Nanobody design against a DUF2536 domain-containing protein from Bacillaceae

Target sequence: MNFITELIHDKVEAAEAVSLLELEKKINDLIEINKALMLEVHHISYQVASSPKGFLLYSAIVHFKAKKHA

Starting nanobody, numbered sequentially along the chain: DVQLVESGGGLVQPGGSLRLSCAASGRTLSDLHTGWFRQAPGKEREFVVAIRTNGATVDAVSLEGRFTISRDNAKNTVYLQINSLRPEDTAVYYCASREASDTFKLLLAESYDYWGQGTLVTVSS

The predicted pose of the binder on its target:
């Protein structure tokens, strides 16, 4: 069985935080986890929105793909 | 020493389009992470979009896909295509680059090592 070929595919992760600094830390954690799976960042969608309580929420959707031609 | 020079700013009408250029010298932009920031009058500098060395992009959902970054390695230039311009997009637009690393630090202006002097985009109403 070709284990690596069957496991390498697209993966989407999400992170949310109350500051940009904290959001970036969570994104870095996701990158490290997925690096061990031979996935690299393909695209990140970043968002900031007001909560009903009046503070800002920062979020990101991180799209990982298999590394190019390895 | 890295130099970044923005161009392409100007006065445009709402709904129009502009393409900004960021030409680099001293380093190859394919070796750096590059992003665009903007600063409207009375506001803090705000992240717009970035491109990593491998071509992966980071964008802001609030900009509704109207802002697209690209890189032309042959010209050592990064572009910002701005479509469907609105008066709220009026700002000075800055190109910035940082040393590549595996650590994600692209959303905060303070993380960038090299900055252009900016180009003004004015969207009339």
């Amino acid at each position: 069985m070709n284990f690596i070929t069957e496991l390498i595919h697209d993966k989407v992760e999400a992170a949310e935080a109350v500051s940009l600094l904290e959001l970036e830390k969570k994104i870095n954690d996701l990158i490290e986890i997925n690096k061990a799976l031979m996935l690299e960042v393909h695209h990140i969608s970043y968002q900031v929105a007001s909560s009903p309580k009046g503070f800002l929420l920062y979020s990101a959707i991180v799209h990982f793909k298999a590394k190019k031609h390895a | 020493d890295v130099q970044l020079v923005e161009s392409g700013g100007g006065l445009v009408q709402p709904g129009g389009s502009l393409r900004l250029s960021c030409a680099a010298s001293g380093r190859t932009l394919s070796d750096l992470h590059t992003g665009w920031f903007r600063q409207a009058p009375g506001k803090e500098r705000e992240f717009v979009v970035a491109i990593r060395t491998n071509g992966a992009t980071v964008d802001a959902v609030s900009l509704e896909g109207r802002f697209t970054i690209s890189r032309d390695n042959a010209k050592n230039t990064v572009y910002l295509q701005i479509n469907s311009l609105r008066p709220e997009d009026t700002a000075v637009y800055y190109c910035a680059s940082r040393e590549a690393s595996d650590t994600f630090k692209l959303l905060l202006a303070e993380s960038y090592d090299y900055w252009g002097q900016g180009t003004l985009v004015t969207v009339s109403s």

All structures and binding outcomes here came from predictions of the interface, and none was measured.

Mutant 1. Binder Thr103, in CDR3, was changed to Lys. The threonine only grazed Asn28 on the target's helix. For the binder in complex with the target, the replacement was predicted to be affinity-neutral, and the starting design remained the current lead. Lysine was just as marginal to Asn28, so its length and charge apparently found no partner.

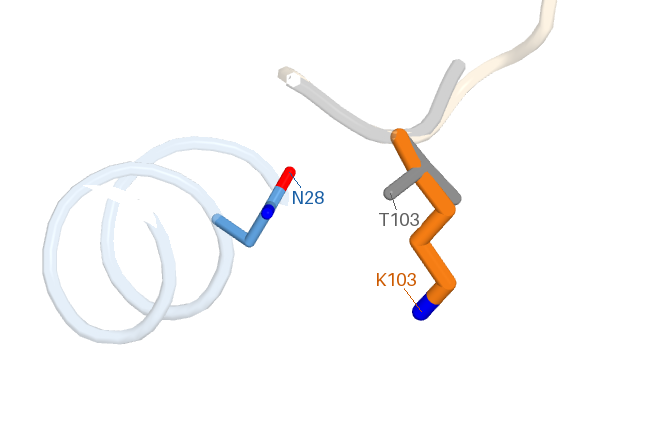
Thr103 to Lys beside target Asn28, with the old side chain gray, the new one orange and target residues blue. Throughout, dashed lines are the polar contacts of just the one model drawn; the description keeps to bonds found in a majority of the models.

Mutant 2. Thr103 to Tyr was combined with Leu107 to Phe in CDR3. Thr103 skirted target Asn28, while Leu107 lay against target Leu20, Glu24 and Tyr46, its backbone hydrogen-bonded to Glu24. Computed against the current lead, the outcome was strongly negative for binding. No reliable complex emerged. Adding these rings near the binder's Phe104 may have crowded the loop.

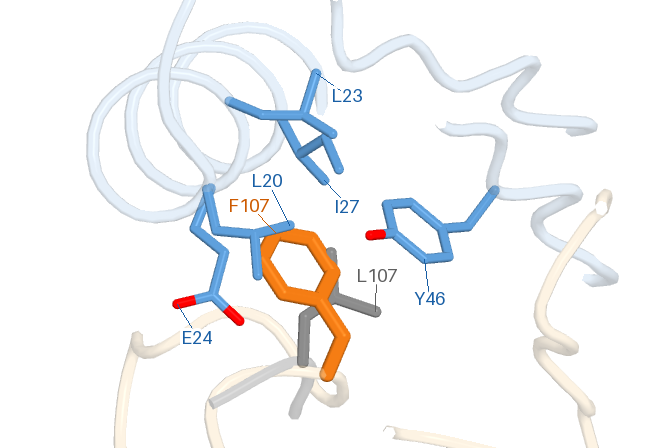
Leu107 to Phe, overlaid on the earlier pose, with target Leu20, Leu23, Glu24, Ile27 and Tyr46.

Mutant 3. The replacements were Thr57 to His in CDR2 and Lys105 to Tyr in CDR3. Thr57 paired backbone to backbone with His42 and Ile44 of the target's strand, and Lys105 brushed target Glu24. The pair was predicted to weaken binding greatly. The binder's placement became uncertain, leaving no contacts to assign blame to either change.

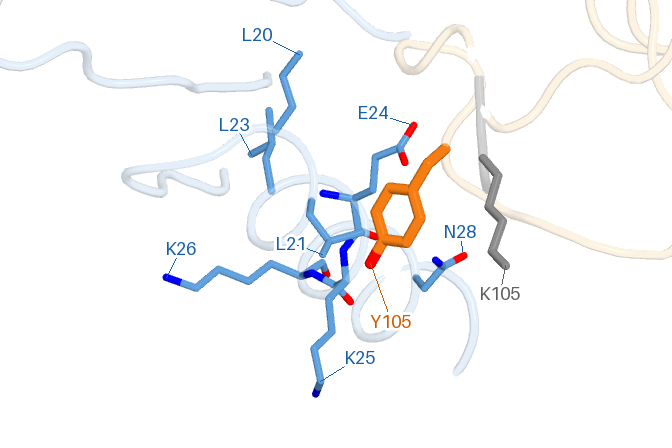
Lys105 to Tyr, overlaid on the earlier pose, near target Leu21, Glu24, Lys25 and Asn28.

Mutant 4. Thr103 to Gln accompanied Phe104 to Tyr. Thr103 was peripheral, but Phe104 rested on target Glu24, Ile27, Ile31 and Ile44, with a backbone hydrogen bond to Asn28. The variant was predicted to be affinity-reducing. Gln103 hydrogen-bonded to target Asn28 and binder Thr57 gained bonds to target His43, while Tyr104 kept the isoleucines but lost Glu24. A hydroxyl may have been unwelcome in that nonpolar patch, although it was not tested alone.

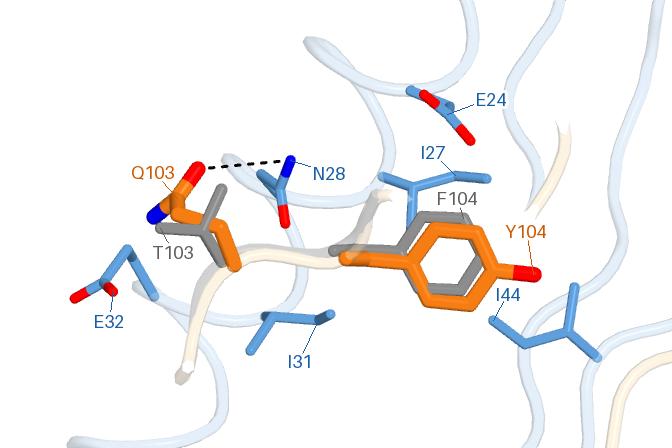
Phe104 to Tyr and Thr103 to Gln, with target Glu24, Ile27, Asn28, Ile31 and Ile44.

Mutant 5. In CDR2, Ala56 to Leu was paired with Asp59 to Asn. Ala56 sat against target Val41 and His42. Asp59 hydrogen-bonded to target His43 and paired with the backbone of Ile44 and Tyr46. The computed outcome was sharply negative for binding, and no dependable pose was found. Leucine's bulk, the larger steric change, may have kept the strands apart.

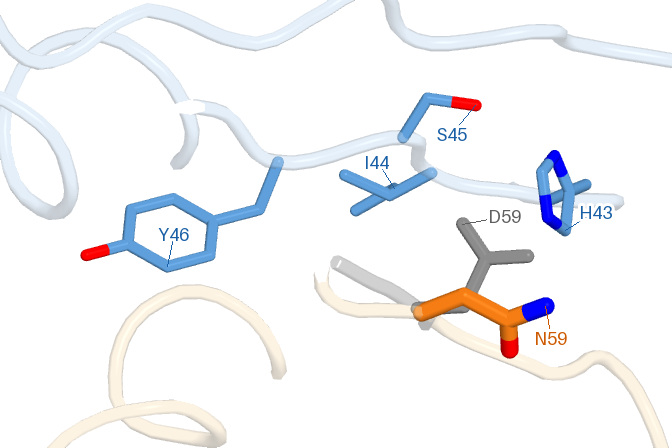
Asp59 to Asn, overlaid on the earlier pose, with target His43, Ile44, Ser45 and Tyr46.

Mutant 6. Arg52 to Leu in CDR2 was made with Phe104 to Leu. Arg52 had no lasting target contact, and Phe104 covered target Glu24, Ile27, Ile31 and Ile44. These replacements were predicted to strengthen binding, and the mutant became the current lead. Leu104 kept only its packing on Ile31 and its backbone bond to Asn28. Leu52 stayed off the target, but nearby binder Asn54 gained a hydrogen bond to the backbone of target Val41. Either replacement might have helped the loops settle.

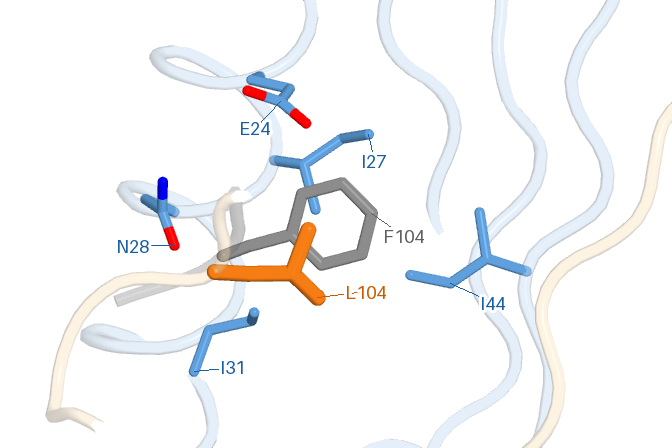
Phe104 to Leu, with target Glu24, Ile27, Asn28, Ile31 and Ile44.

Mutant 7. Leu107 to Phe was made alone. The leucine contacted target Leu20, Glu24 and Tyr46. In the modelled complex this was an affinity-enhancing change, and it was carried forward. Phe107 preserved those contacts, including the backbone bond to Glu24, and also reached target Ile27. The ring probably filled the hydrophobic surface between helix and strand more completely. Unlike in mutant 2, it no longer had to share Ile27 with a phenylalanine at binder position 104.

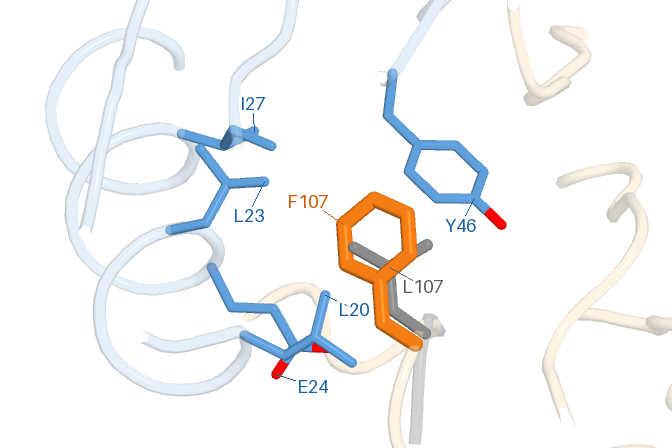
Leu107 to Phe, with target Leu20, Leu23, Glu24, Ile27 and Tyr46.

Mutant 8. Asp102 to Ser was tested in CDR3. The aspartate had formed a salt bridge with target Lys35 in the starting design, but by now only grazed Asn28. Computed against the current lead, the outcome was flat for binding, and the lead stood. Serine was equally remote, so the charge seemed dispensable. Binder Leu108 lost its contact with target Leu21 at no evident cost.

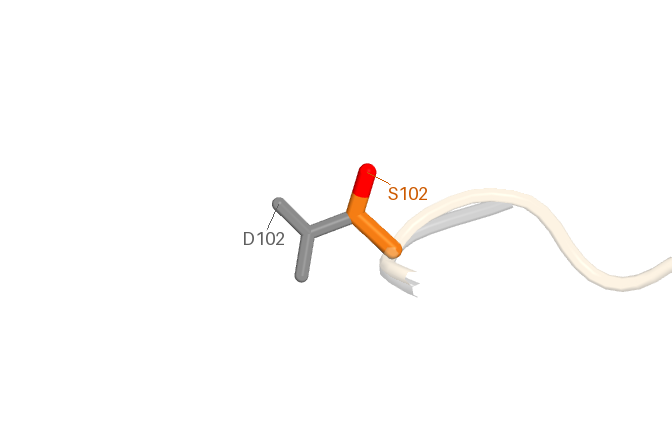
Asp102 to Ser, with no target residue near enough to be drawn.

Mutant 9. Thr103, still at the fringe of target Asn28, was changed to Val. The replacement was predicted to leave binding much as it was and was not kept. Valine has nearly the same shape and made the same faint contact, suggesting that the threonine hydroxyl contributed little.

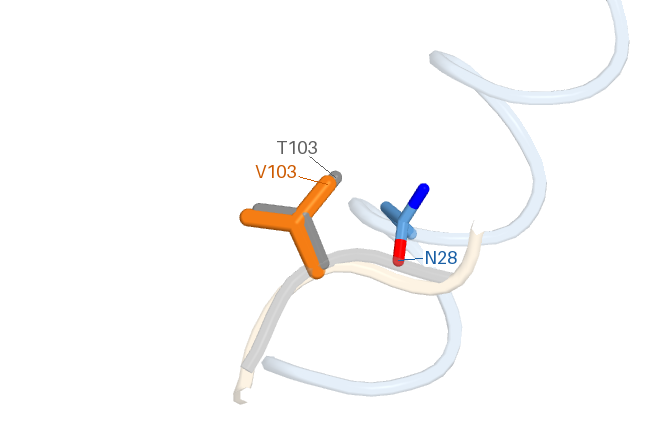
Thr103 to Val beside target Asn28.

Mutant 10. His33 to Asn in CDR1 was combined with Thr103 to Tyr. His33 had no persistent target contact, and Thr103 hardly reached target Asn28. The variant was predicted to be affinity-enhancing and became the current lead. Tyr103 lay against Asn28, while Asn33 remained off the interface. The ring's broad face plausibly helped, though an indirect effect of Asn33 could not be excluded. The lead now held both replacements from mutant 2, so their effect evidently depended on the surrounding sequence.

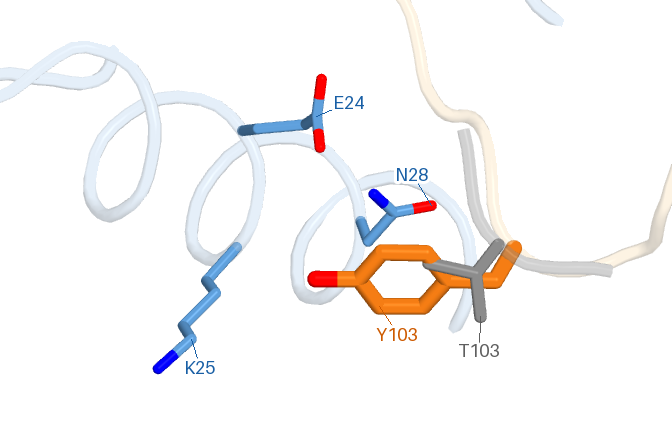
Thr103 to Tyr, with target Glu24, Lys25 and Asn28.

Mutant 11. Ala56 to Leu was paired with Lys105 to Arg. Ala56 rested on target Val41 and His42, and Lys105 skimmed Glu24. The computed outcome was strongly negative for binding. Both new residues kept those contacts, but binder Asn54 lost its hydrogen bonds to target Glu40 and Val41, and Thr57 lost its backbone pairing with His42. These losses flanked position 56, suggesting that leucine pried this end of CDR2 away, consistent with mutant 5.

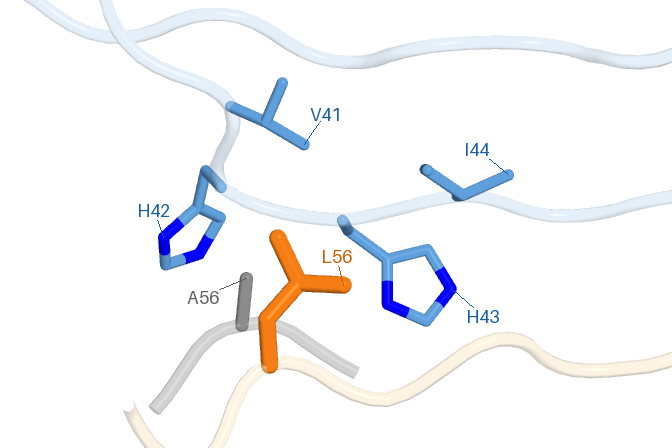
Ala56 to Leu, with target Val41, His42, His43 and Ile44.

Mutant 12. Asp59 to Lys came with Lys105 to Ser. Asp59 bonded to target His43 and the strand backbone, while Lys105 lay at the edge of target Glu24. The pair was predicted to weaken binding severely. Lys59 kept the backbone pairing but merely leaned on His43, which now bonded to binder Thr57. Ser105 remained peripheral. A positive charge beside His43, or the loss of one near Glu24, could have been responsible.

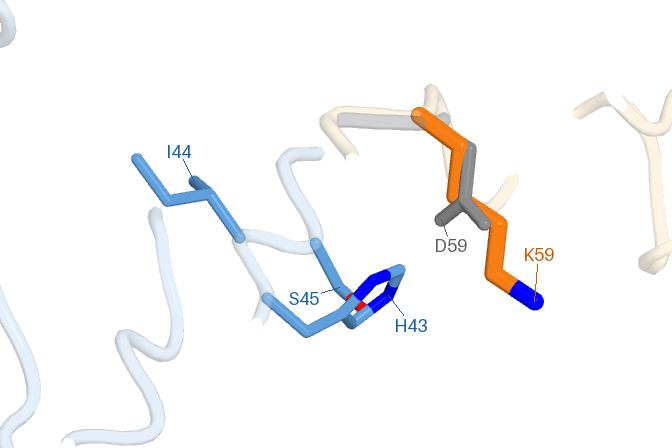
Asp59 to Lys, with target His43, Ile44 and Ser45.

Mutant 13. Asn54 to Leu was made alone in CDR2. The asparagine lay against target Glu40 and hydrogen-bonded to it and to the backbone of Val41. The change was predicted to be strongly affinity-reducing, and no trustworthy pose remained. Leucine is similar in size but its side chain cannot hydrogen-bond, so the amide probably anchored this end of the loop.

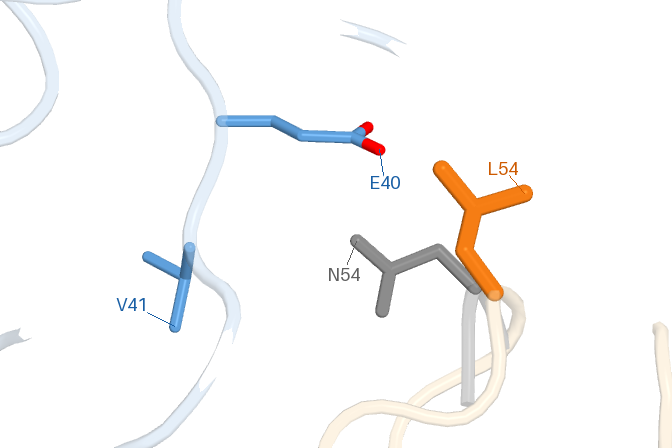
Asn54 to Leu, overlaid on the earlier pose, with target Glu40 and Val41.

Mutant 14. Thr57 to Leu was combined with Phe107 to Ile. Thr57 paired with the backbone of target His42 and Ile44. Phe107 covered target Leu20, Leu23, Ile27 and Tyr46, with a backbone bond to Glu24. Against the current lead, the computed outcome was negative for binding. Leu57 maintained the pairing, but Ile107 kept only Leu20 and Tyr46, and binder Leu106 also lost its bond to Glu24. Despite some new contacts elsewhere, the smaller, branched side chain probably left this surface underfilled.

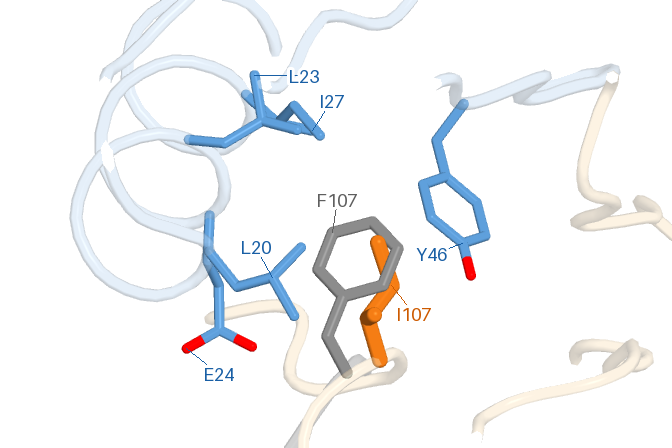
Phe107 to Ile, with target Leu20, Leu23, Glu24, Ile27 and Tyr46.

Mutant 15. Asp59 to His accompanied Leu106 to Tyr in CDR3. Asp59 bonded to target His43 and the strand backbone, and Leu106 made a backbone bond to target Glu24. The replacements were predicted to weaken binding greatly. Those bonds survived, with His59 also packing on target His43 and Ser45, and Tyr106 on Glu24, Ile27 and Ile44. Binder Leu104, however, left target Ile31. Tyrosine may have displaced it, but the contacts did not explain so large a drop.

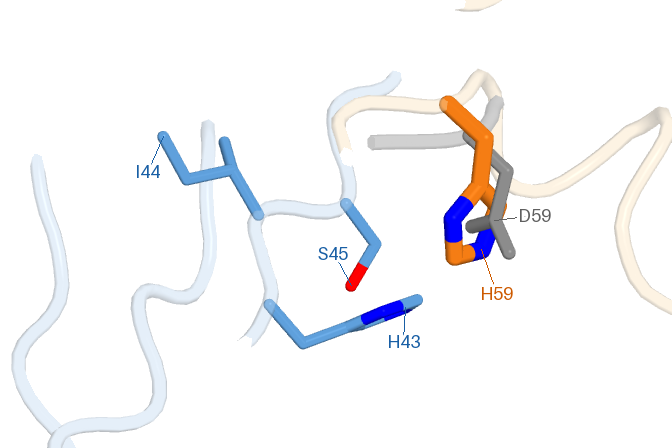
Asp59 to His, with target His43, Ile44 and Ser45.

Mutant 16. Asp59 to Gly was paired with Leu106 to Asp, at the positions bonded to the target's strand and to its Glu24, respectively. The variant was predicted to be strongly affinity-reducing. Gly59 retained only the backbone pairing, Asp106 lost the bond to Glu24, and binder Leu104 again left target Ile31. Repulsion between Asp106 and Glu24 was a plausible cause, as was a CDR2 strand loosened by glycine.

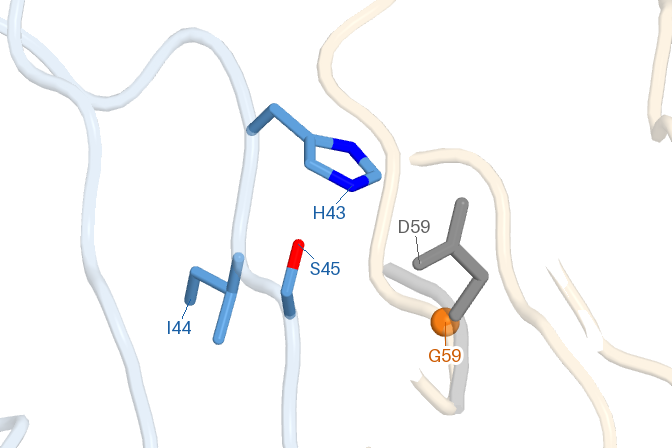
Asp59 to Gly, with target His43, Ile44 and Ser45.

Mutant 17. Asp59 to Asn was made alone, at the residue bonded to target His43 and the backbone of Ile44 and Tyr46. The computed outcome was flat for binding, and the lead was retained. Asn59 kept the backbone pairing and rested on His43 without a hydrogen bond, while binder Thr57 lost its pairing with target His42. Neither the charge nor the His43 bond appeared essential. This pointed toward Leu56 as the problem in mutant 5, albeit in a different background.

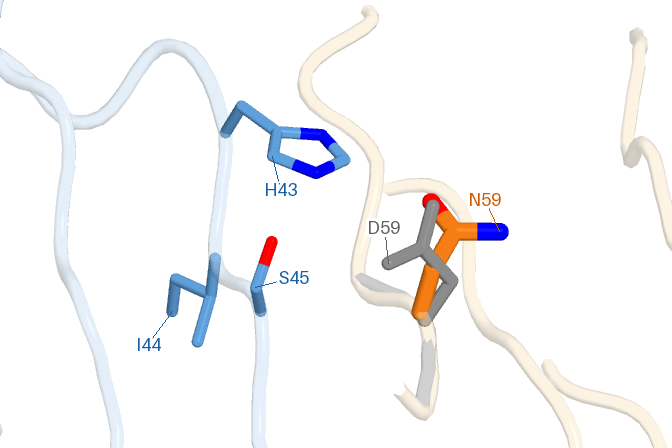
Asp59 to Asn, with target His43, Ile44 and Ser45.

The best design was mutant 10, which carried His33 to Asn, Arg52 to Leu, Thr103 to Tyr, Phe104 to Leu and Leu107 to Phe. It was predicted to bind far better than the start, with a confidently modelled interface.

Final sequence: DVQLVESGGGLVQPGGSLRLSCAASGRTLSDLNTGWFRQAPGKEREFVVAILTNGATVDAVSLEGRFTISRDNAKNTVYLQINSLRPEDTAVYYCASREASDYLKLFLAESYDYWGQGTLVTVSS

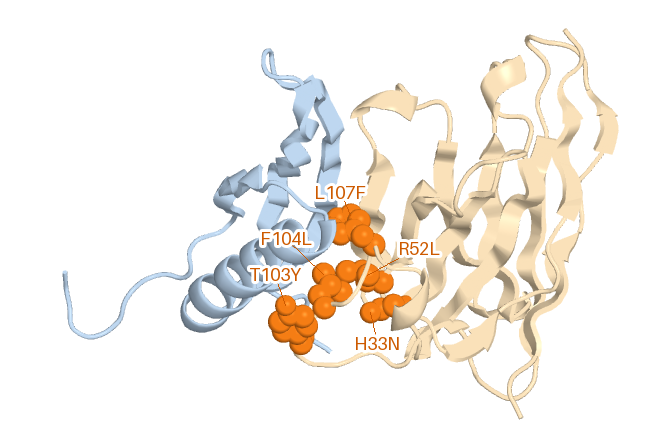
The final complex, with the target pale blue, the binder pale orange and the side chains changed from the start as orange spheres.

Along the target's strand, the predictions favored backbone pairing from binder Thr57, Asp59 and Val61, supported by Val58 on target Ile44 and by Phe47 and Ala60 on target Tyr46. They favored a hydrogen-bonding amide at binder position 54, a small residue at 56, and Asp or Asn at 59.

On the target's helix, they favored Phe at binder position 107, spanning target Leu20, Leu23 and Ile27 across to Tyr46, and backbone bonds from CDR3 to Glu24 and Asn28. The preferred combination placed binder Leu104 on target Ile31, Tyr103 on Asn28 and Leu108 on Leu21, while position 102 tolerated the loss of its charge.

The clearest thing to avoid was a nonpolar residue at binder position 54. Paired replacements also cautioned against bulk at 56, Ile at 107, aromatic rings at 104 and 107 together, Lys, His or Gly at 59, and changes to Thr57, Lys105 or Leu106. Extra contacts alone did not ensure better predicted binding.